Side-chain swaps in a minibinder for a Pseudomonas NADH:ubiquinone oxidoreductase

The target is a Pseudomonas NADH:ubiquinone oxidoreductase, or possibly one domain of it: MFNRQKRNQFMPVTARLNGLRAWLLAGGLVALTSLSVHAEDRACTLEGKVNALGTLIDTKDCLVVMNAELPGARLKESCTALAQLAAVGGGGPAKVTYSEKCPSNPQAVCKHFMGQPVDYYYYRRDAELLEKTRKGCGQTGGTWWTP

The starting design is a minibinder of 71 residues: GIDFKKLIDDHEEKVEARLKEQGKSEEVLELMRQYASALRNIFPTSGLTDAQKKLVFLVFKNFLNVATGLN

Predicted starting complex, target first:
Amino acid sequence: MFNRQKRNQFMPVTARLNGLRAWLLAGGLVALTSLSVHAEDRACTLEGKVNALGTLIDTKDCLVVMNAELPGARLKESCTALAQLAAVGGGGPAKVTYSEKCPSNPQAVCKHFMGQPVDYYYYRRDAELLEKTRKGCGQTGGTWWTP
Amino acid sequence: GIDFKKLIDDHEEKVEARLKEQGKSEEVLELMRQYASALRNIFPTSGLTDAQKKLVFLVFKNFLNVATGLN
Repeated sequence: MFNRQKRNQFMPVTARLNGLRAWLLAGGLVALTSLSVHAEDRACTLEGKVNALGTLIDTKDCLVVMNAELPGARLKESCTALAQLAAVGGGGPAKVTYSEKCPSNPQAVCKHFMGQPVDYYYYRRDAELLEKTRKGCGQTGGTWWTP
Repeated sequence: GIDFKKLIDDHEEKVEARLKEQGKSEEVLELMRQYASALRNIFPTSGLTDAQKKLVFLVFKNFLNVATGLN
């Protein structure tokens, strides 16, 4: 049981209370909120136009990492680098979103993307591009998954 | 560690050869060079671990392979 009475300083606040005592309790509460564990962001979504060597493609992709060598706290740096690359050739700036999981309703997923502990989610690929992506997934050691 | 310069250089060579085989313009070849150059510039200054650089390189490689039909 989380037990406040042990903190005498809880409590009979019948002392109409010097503000210092109230302030200290508020400070303690802030410390508890500072110790809250966040679910680690392990996914990044990249959305925007990229120049695929002469063809602008409007894309939305998400990658999620589960490996300790790529802890979610360091995912921002990898995704920032990918966003920098996506800007080459005059595409609009990539919109980057970080989350615990990739967005729902992908068109497909390449699991174990290129043999890595990474799943790669696709959301905005036309049929021709998606088929090329499926072939590439299998040829590079991934497993293709459709909802 | 991993020689990322060699990985980038080797893959750039393959992609450029494929683009030339496809009859692509010099403008497209220059765009390929700009991509490779951007990656070479990002990696030394990024603070990324080798595992993170490997992921970025593999996403880049996959992107170019899909764009050119190289696999």

The site spans several parts of the target. The binder's second helix lies against target N51, L53, Q84, L85 and V88. Its third helix runs from target L70 and R74, past A81, L82, F113 and M114, to V50, A52 and L53. The structures and binding effects described here come from a model, and experiments might show something different. Each trial makes its swaps in the baseline, the best design so far, and is compared with it.

1. Q: Binder L31, in the second helix, rests against target N51, L53 and V88. What does L31->I do? A: The swap is predicted to stabilize the complex, and it enters the baseline. I31 keeps N51 and L53 but lets go of V88. Elsewhere, binder M32, F63 and V66 pick up target L53, I57 and T133, respectively, while binder Q52 loses a hydrogen bond to target R74. Isoleucine is just as hydrophobic as leucine but branches closer to the backbone, so the benefit may come from a small resettling of the interface.

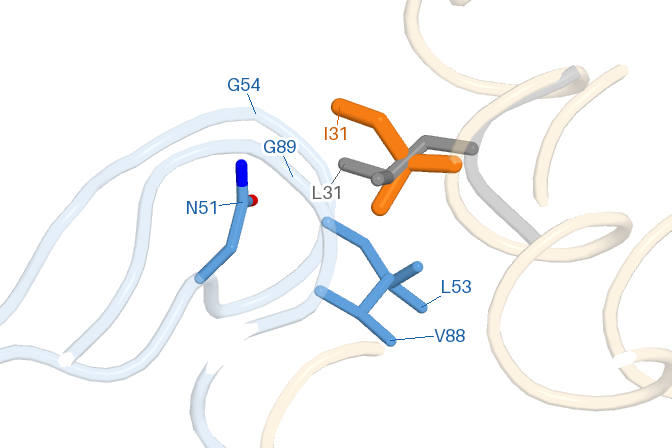
L31->I near target N51, L53 and V88, with the old side chain in gray, the new one in orange and target residues in blue. These views use one predicted model apiece and draw its polar contacts as dashes; the text counts only contacts that most of the models share.

2. Q: Binder T49, in a loop, only grazes target R74, while the binder's terminal N71 lies against target Q139 and hydrogen-bonds to it. What follows from T49->S/N71->G? A: Together they are predicted to destabilize the complex severely, so the baseline stays. S49 grazes R74 as before, but G71 loses Q139 and merely brushes target K132. Binder L19, M32 and Y35 also come off target L53. Glycine has no side chain to hydrogen-bond with and adds flexibility, making it the likelier cause, though the paired swaps leave that open.

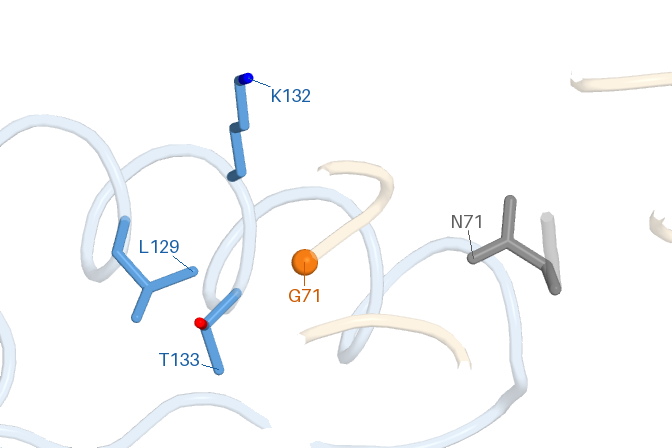
N71->G near target L129, K132 and T133, with the old binder laid onto the new pose.

3. Q: In the second helix, binder Y35 hydrogen-bonds to the backbone of target N51 and contacts L53 and V88, and binder L39 sits on target L85. How does Y35->M/L39->E fare? A: A large destabilization is predicted, and neither swap is kept. The model finds no reliable placement for this binder, so there are no new contacts to interpret. Methionine lacks the hydroxyl of tyrosine, and glutamate would bring a charge up against a leucine. Either change could be responsible, or both.

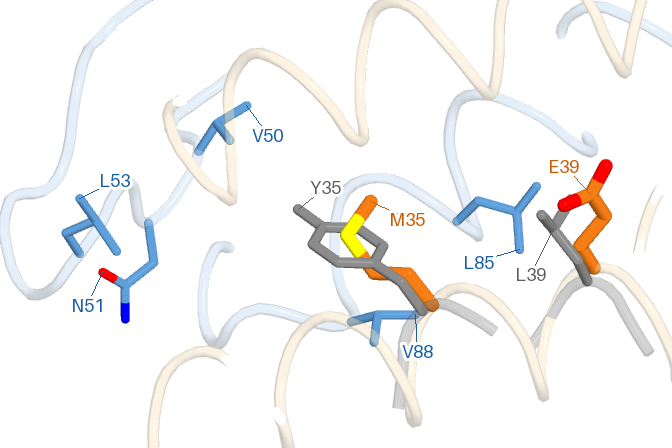
Y35->M/L39->E near target N51, L53, L85 and V88.

4. Q: Binder P44, in the second helix, has no lasting contact with the target, and binder A67, in the third, touches target A52. What comes of P44->A/A67->L? A: This pair is predicted to stabilize the complex, and both swaps join I31 in the baseline. A44 also stays clear of the target, while L67 reaches both A52 and L53. Binder Q52 and L55 gain target L70, although binder L19 and M32 lose L53 and binder F63 loses A52. Leucine may cover this nonpolar loop better, and alanine may suit the helix better than proline. The trial cannot divide the credit.

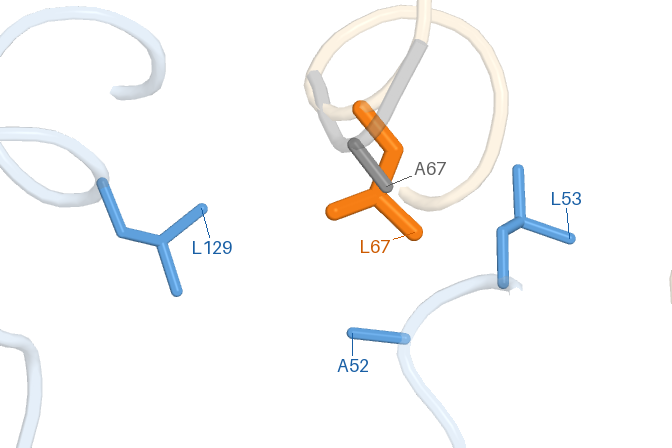
A67->L near target A52, L53 and L129.

5. Q: Binder L58, in the third helix, lies against target M114 and Q116. What is the effect of L58->P? A: Predicted stability is about the same, and the baseline is unchanged. P58 keeps M114 but not Q116. Binder L55 gains target L63 and V65, while binder Q52 loses its backbone hydrogen bond to target S78. The added packing may offset the losses. Proline usually strains a helix, however, and the contacts do not explain why it is tolerated here.

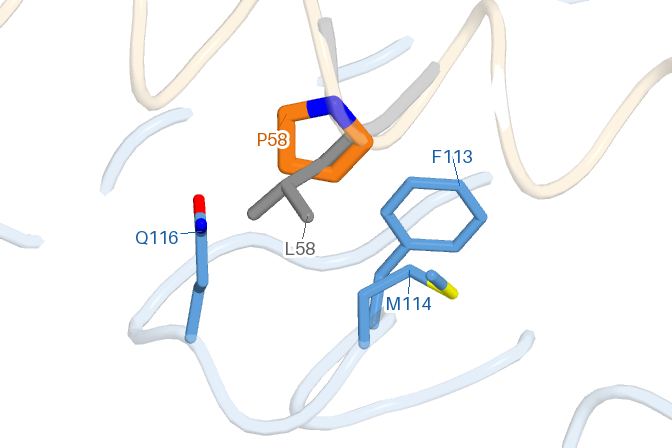
L58->P near target F113, M114 and Q116.

6. Q: Further along that helix, binder N62 contacts target F113 and M114, and binder F63 contacts target V50. What happens with N62->D/F63->L? A: The model predicts little change in stability, so the baseline stands. D62 retains only F113, and L63 has no consistent partner. Binder Y35 and F60 meanwhile settle onto target L85. The contacts with M114 and V50 from these positions appear dispensable, or the packing on L85 makes up for them.

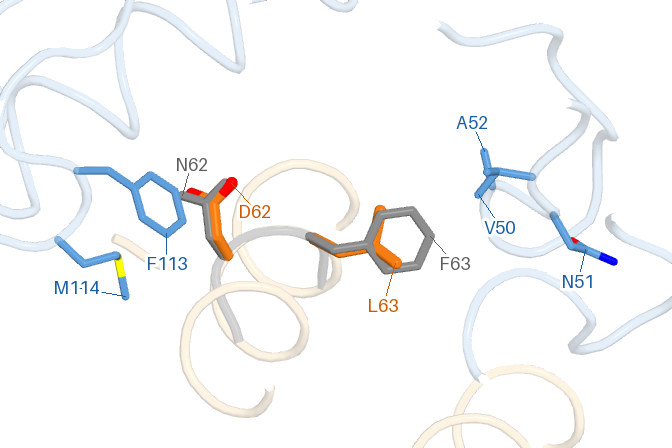
N62->D/F63->L near target V50, F113 and M114.

7. Q: Binder M32 just brushes target L53, while binder V56, in the third helix, nestles against target S78, A81 and L82. What does M32->R/V56->A bring? A: The combination is predicted to destabilize the complex and is dropped. R32 remains at the fringe of L53, but A56 reaches only L82. Binder Q52 and K61 also lose target L70 and M114, respectively, despite some new contacts elsewhere. Alanine probably leaves a gap against the target helix that valine filled, although a cost from the arginine cannot be excluded.

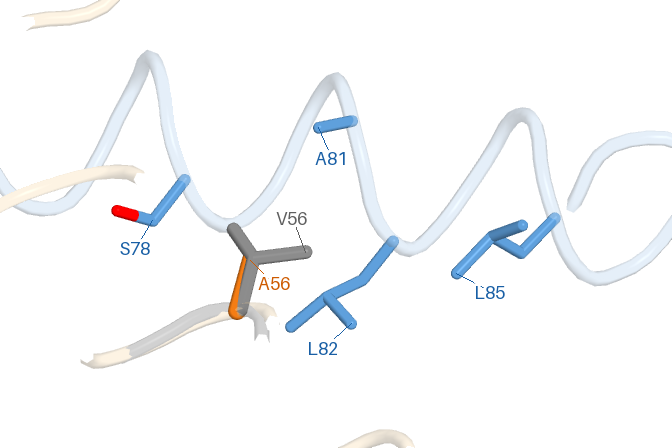
V56->A near target S78, A81 and L82.

8. Q: Binder T49 makes only a glancing contact with target R74. What does T49->H do? A: Stability is predicted to stay much as it was, and threonine remains. H49 has the same glancing contact, so this loop position seems to contribute little directly. That fits the suspicion that the glycine mattered more in trial 2, though serine has not been tested alone.

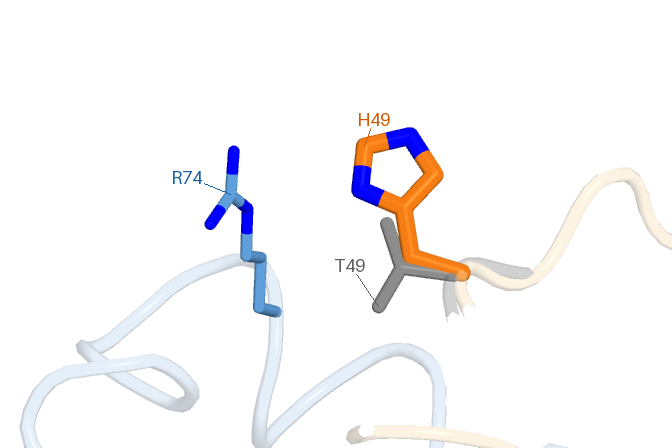
T49->H near target R74.

9. Q: Binder N62 sits against target F113 and M114. How does N62->M compare? A: No appreciable stabilization or destabilization is predicted, and the swap is not adopted. M62 keeps both partners and extends to target G136 and T140. Since aspartate was also tolerated in trial 6, this position seems to accept quite different chemistries. Reaching more of the target does not necessarily improve a design.

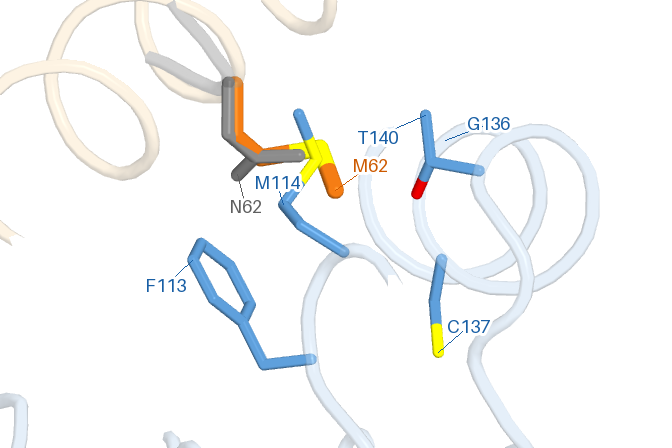
N62->M near target F113, M114, G136 and T140.

10. Q: Binder L55, in the third helix, contacts target L70 and V118, and binder F63 contacts target V50. What results from L55->I/F63->M? A: The complex is predicted to be about as stable as before, leaving the baseline in place. I55 holds L70 but loses V118, and M63 makes no persistent contact. Both positions stay hydrophobic, which may be enough. As in trial 6, giving up the aromatic ring on V50 has no evident cost.

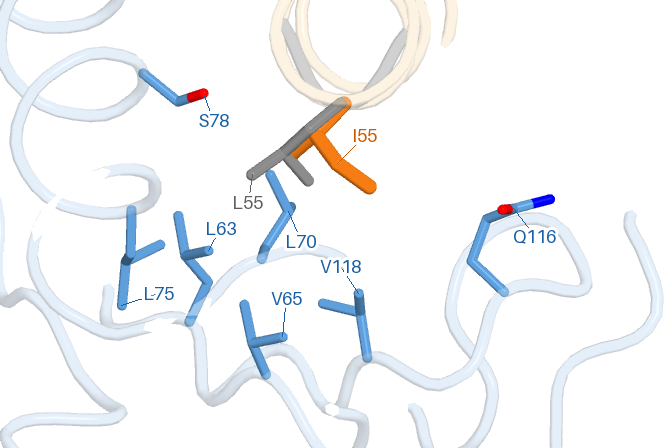
L55->I near target L63, V65, L70 and V118.

11. Q: Binder M32, in the second helix, is barely within reach of target L53. What does M32->V change? A: In predicted stability, very little, and methionine stays. V32 is just as marginal a neighbor of L53. Binder L19 regains L53, and binder Y35 and F60 gain target L85, without a net benefit. Position 32 probably lies too far toward the edge of the interface for its packing to matter much.

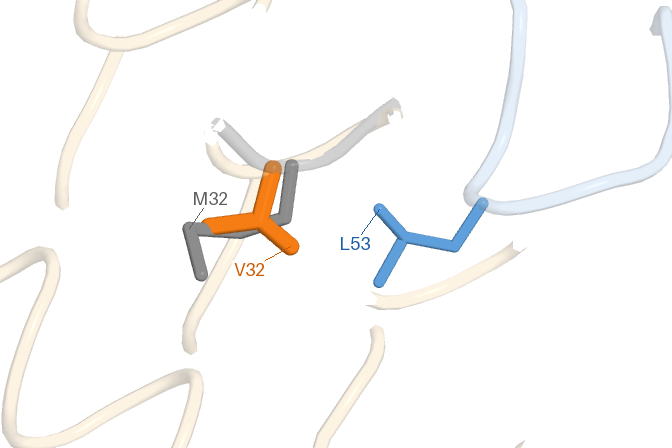
M32->V near target L53.

12. Q: Binder L19, in the first helix, skims target L53, and binder I31 presses on target N51 and L53. What is the outcome of L19->N/I31->Y? A: The prediction is that these swaps destabilize the complex, so both are set aside. Y31 keeps its partners and adds a hydrogen bond to the backbone of N51, but N19 has no regular target contact and binder L64 loses L53. The bulky ring may disturb the hydrophobic cluster around L53, or the polar asparagine may loosen the binder's own packing. The new hydrogen bond evidently does not compensate.

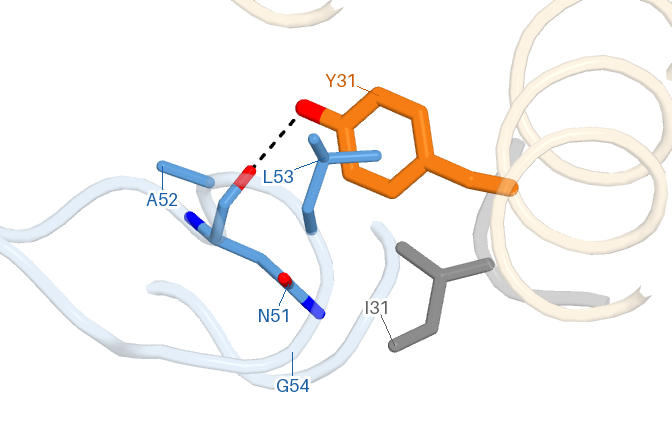
I31->Y near target N51, A52, L53 and G54.

13. Q: Binder I42, late in the second helix, leans on target Q84 and L85. How does I42->H turn out? A: It is predicted to leave stability roughly level, and the baseline keeps isoleucine. H42 contacts target A81 in place of Q84 and L85, while binder Y35 and F60 move onto L85. Those neighbors may supply the hydrophobic cover that isoleucine provided.

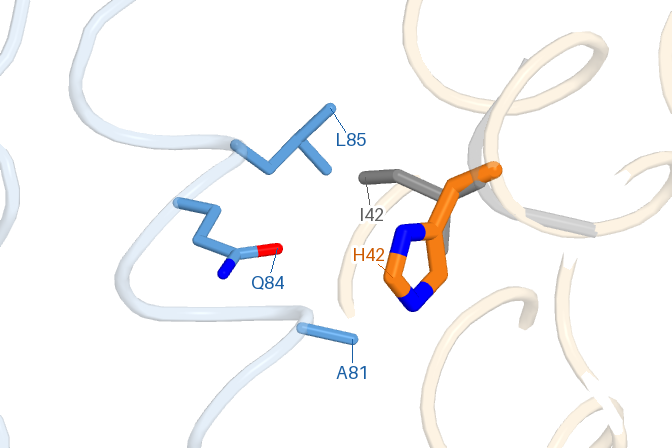
I42->H near target A81, Q84 and L85.

14. Q: Binder M32 lightly touches target L53, and binder Q34 lightly touches target V88 and G89. What does M32->Q/Q34->E do? A: The predicted effect on stability is about neutral, and neither swap is carried forward. Q32 and E34 keep the same faint contacts, and binder F60 gains target L85. These rim positions probably have enough access to water to accommodate polar or charged groups. The tolerance at 32 also points toward V56->A as the costlier swap in trial 7.

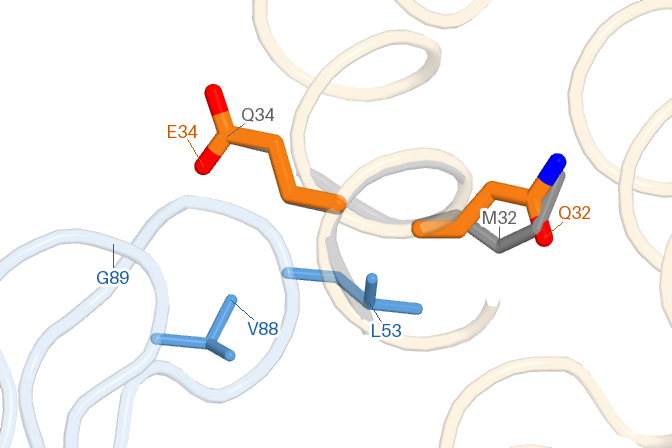
M32->Q/Q34->E near target L53, V88 and G89.

15. Q: Binder V56 fits against target S78, A81 and L82. What happens with V56->R? A: This swap is predicted to destabilize the complex sharply, and valine stays. R56 forms a salt bridge with target E77 and a hydrogen bond with Q84, and it still touches A81, but it leaves S78 and L82. The binder shifts, pulling its V28, I31 and L39 away from target L53, N51 and L85, respectively. Arginine is probably too long and polar for this space, and its new bonds do not repay the disrupted packing.

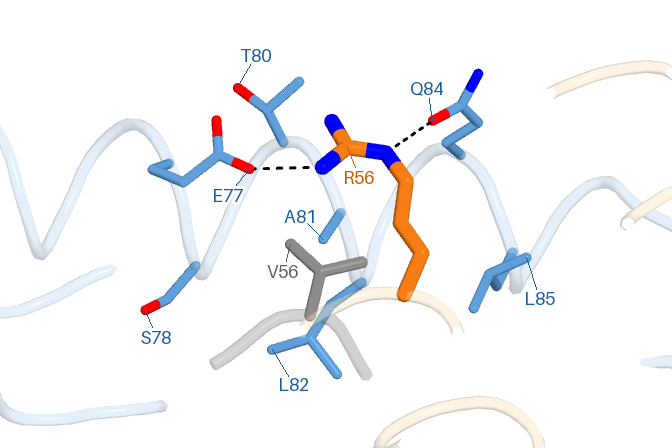
V56->R near target E77, S78, A81, L82 and Q84.

16. Q: Binder Q52, early in the third helix, contacts target L70 and R74. It hydrogen-bonds to E77 and the backbone of R74, and through its own backbone to S78. What does Q52->D do? A: The model predicts essentially unchanged stability, so the baseline holds. D52 gives up those hydrogen bonds and L70, but stays against R74 and forms a salt bridge with it. Binder L55 also loses L70, while binder Y35 gains target L85. The charge pair may roughly replace the lost interactions.

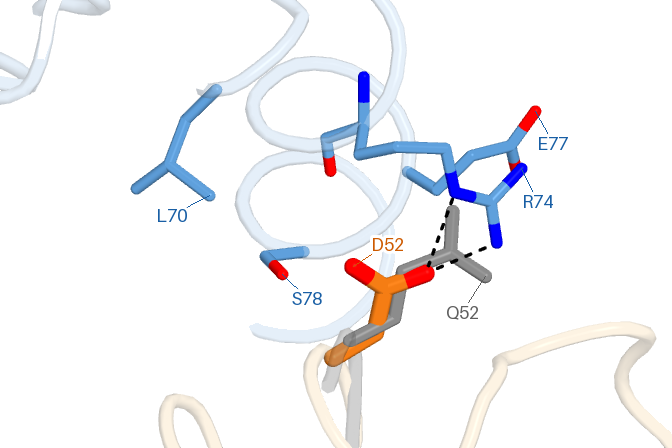
Q52->D near target L70, R74, E77 and S78.

The best design overall is the baseline from trial 4, carrying L31->I/P44->A/A67->L. It is predicted to form a much more stable complex than the starting design, and its interface is modelled with confidence.

Its sequence is: GIDFKKLIDDHEEKVEARLKEQGKSEEVLEIMRQYASALRNIFATSGLTDAQKKLVFLVFKNFLNVLTGLN

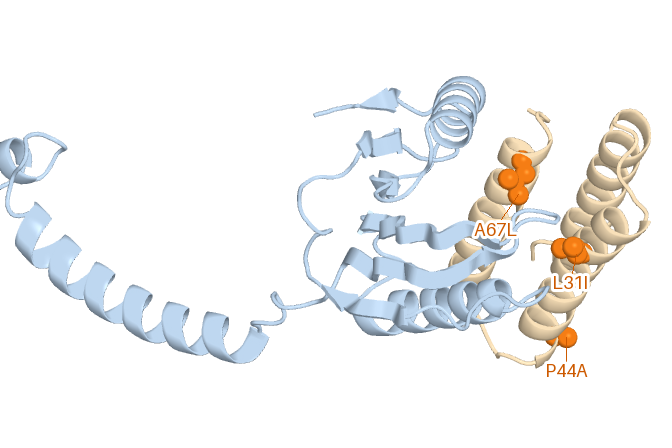
The whole final complex, with the target in pale blue, the binder in pale orange and the side chains that differ from the start as orange spheres.

For this target, the predictions favor well-fitted hydrophobic side chains at two places. One is the loop around target A52 and L53, covered by binder V28, I31, L64 and L67, where isoleucine beats leucine at 31. The other is the target helix bearing A81, L82 and L85, met by binder L39, V56 and V59. Position 56 appears to need a compact, branched, nonpolar side chain like valine. The predictions also favor keeping binder Y35 and N71, which hydrogen-bond to the target N51 backbone and to Q139, though each was replaced only as part of a pair. Near target R74, either glutamine or aspartate serves at binder position 52.

Binder positions 32, 34, 42, 49, 55, 58, 62 and 63 accept at least one alternative with no clear predicted gain or loss. The changes to avoid are arginine at 56, probably alanine there too, and the pairs Y35->M/L39->E, T49->S/N71->G and L19->N/I31->Y. In these models, a new hydrogen bond or salt bridge is a poor trade when it comes with disturbed packing around target L53 or L82.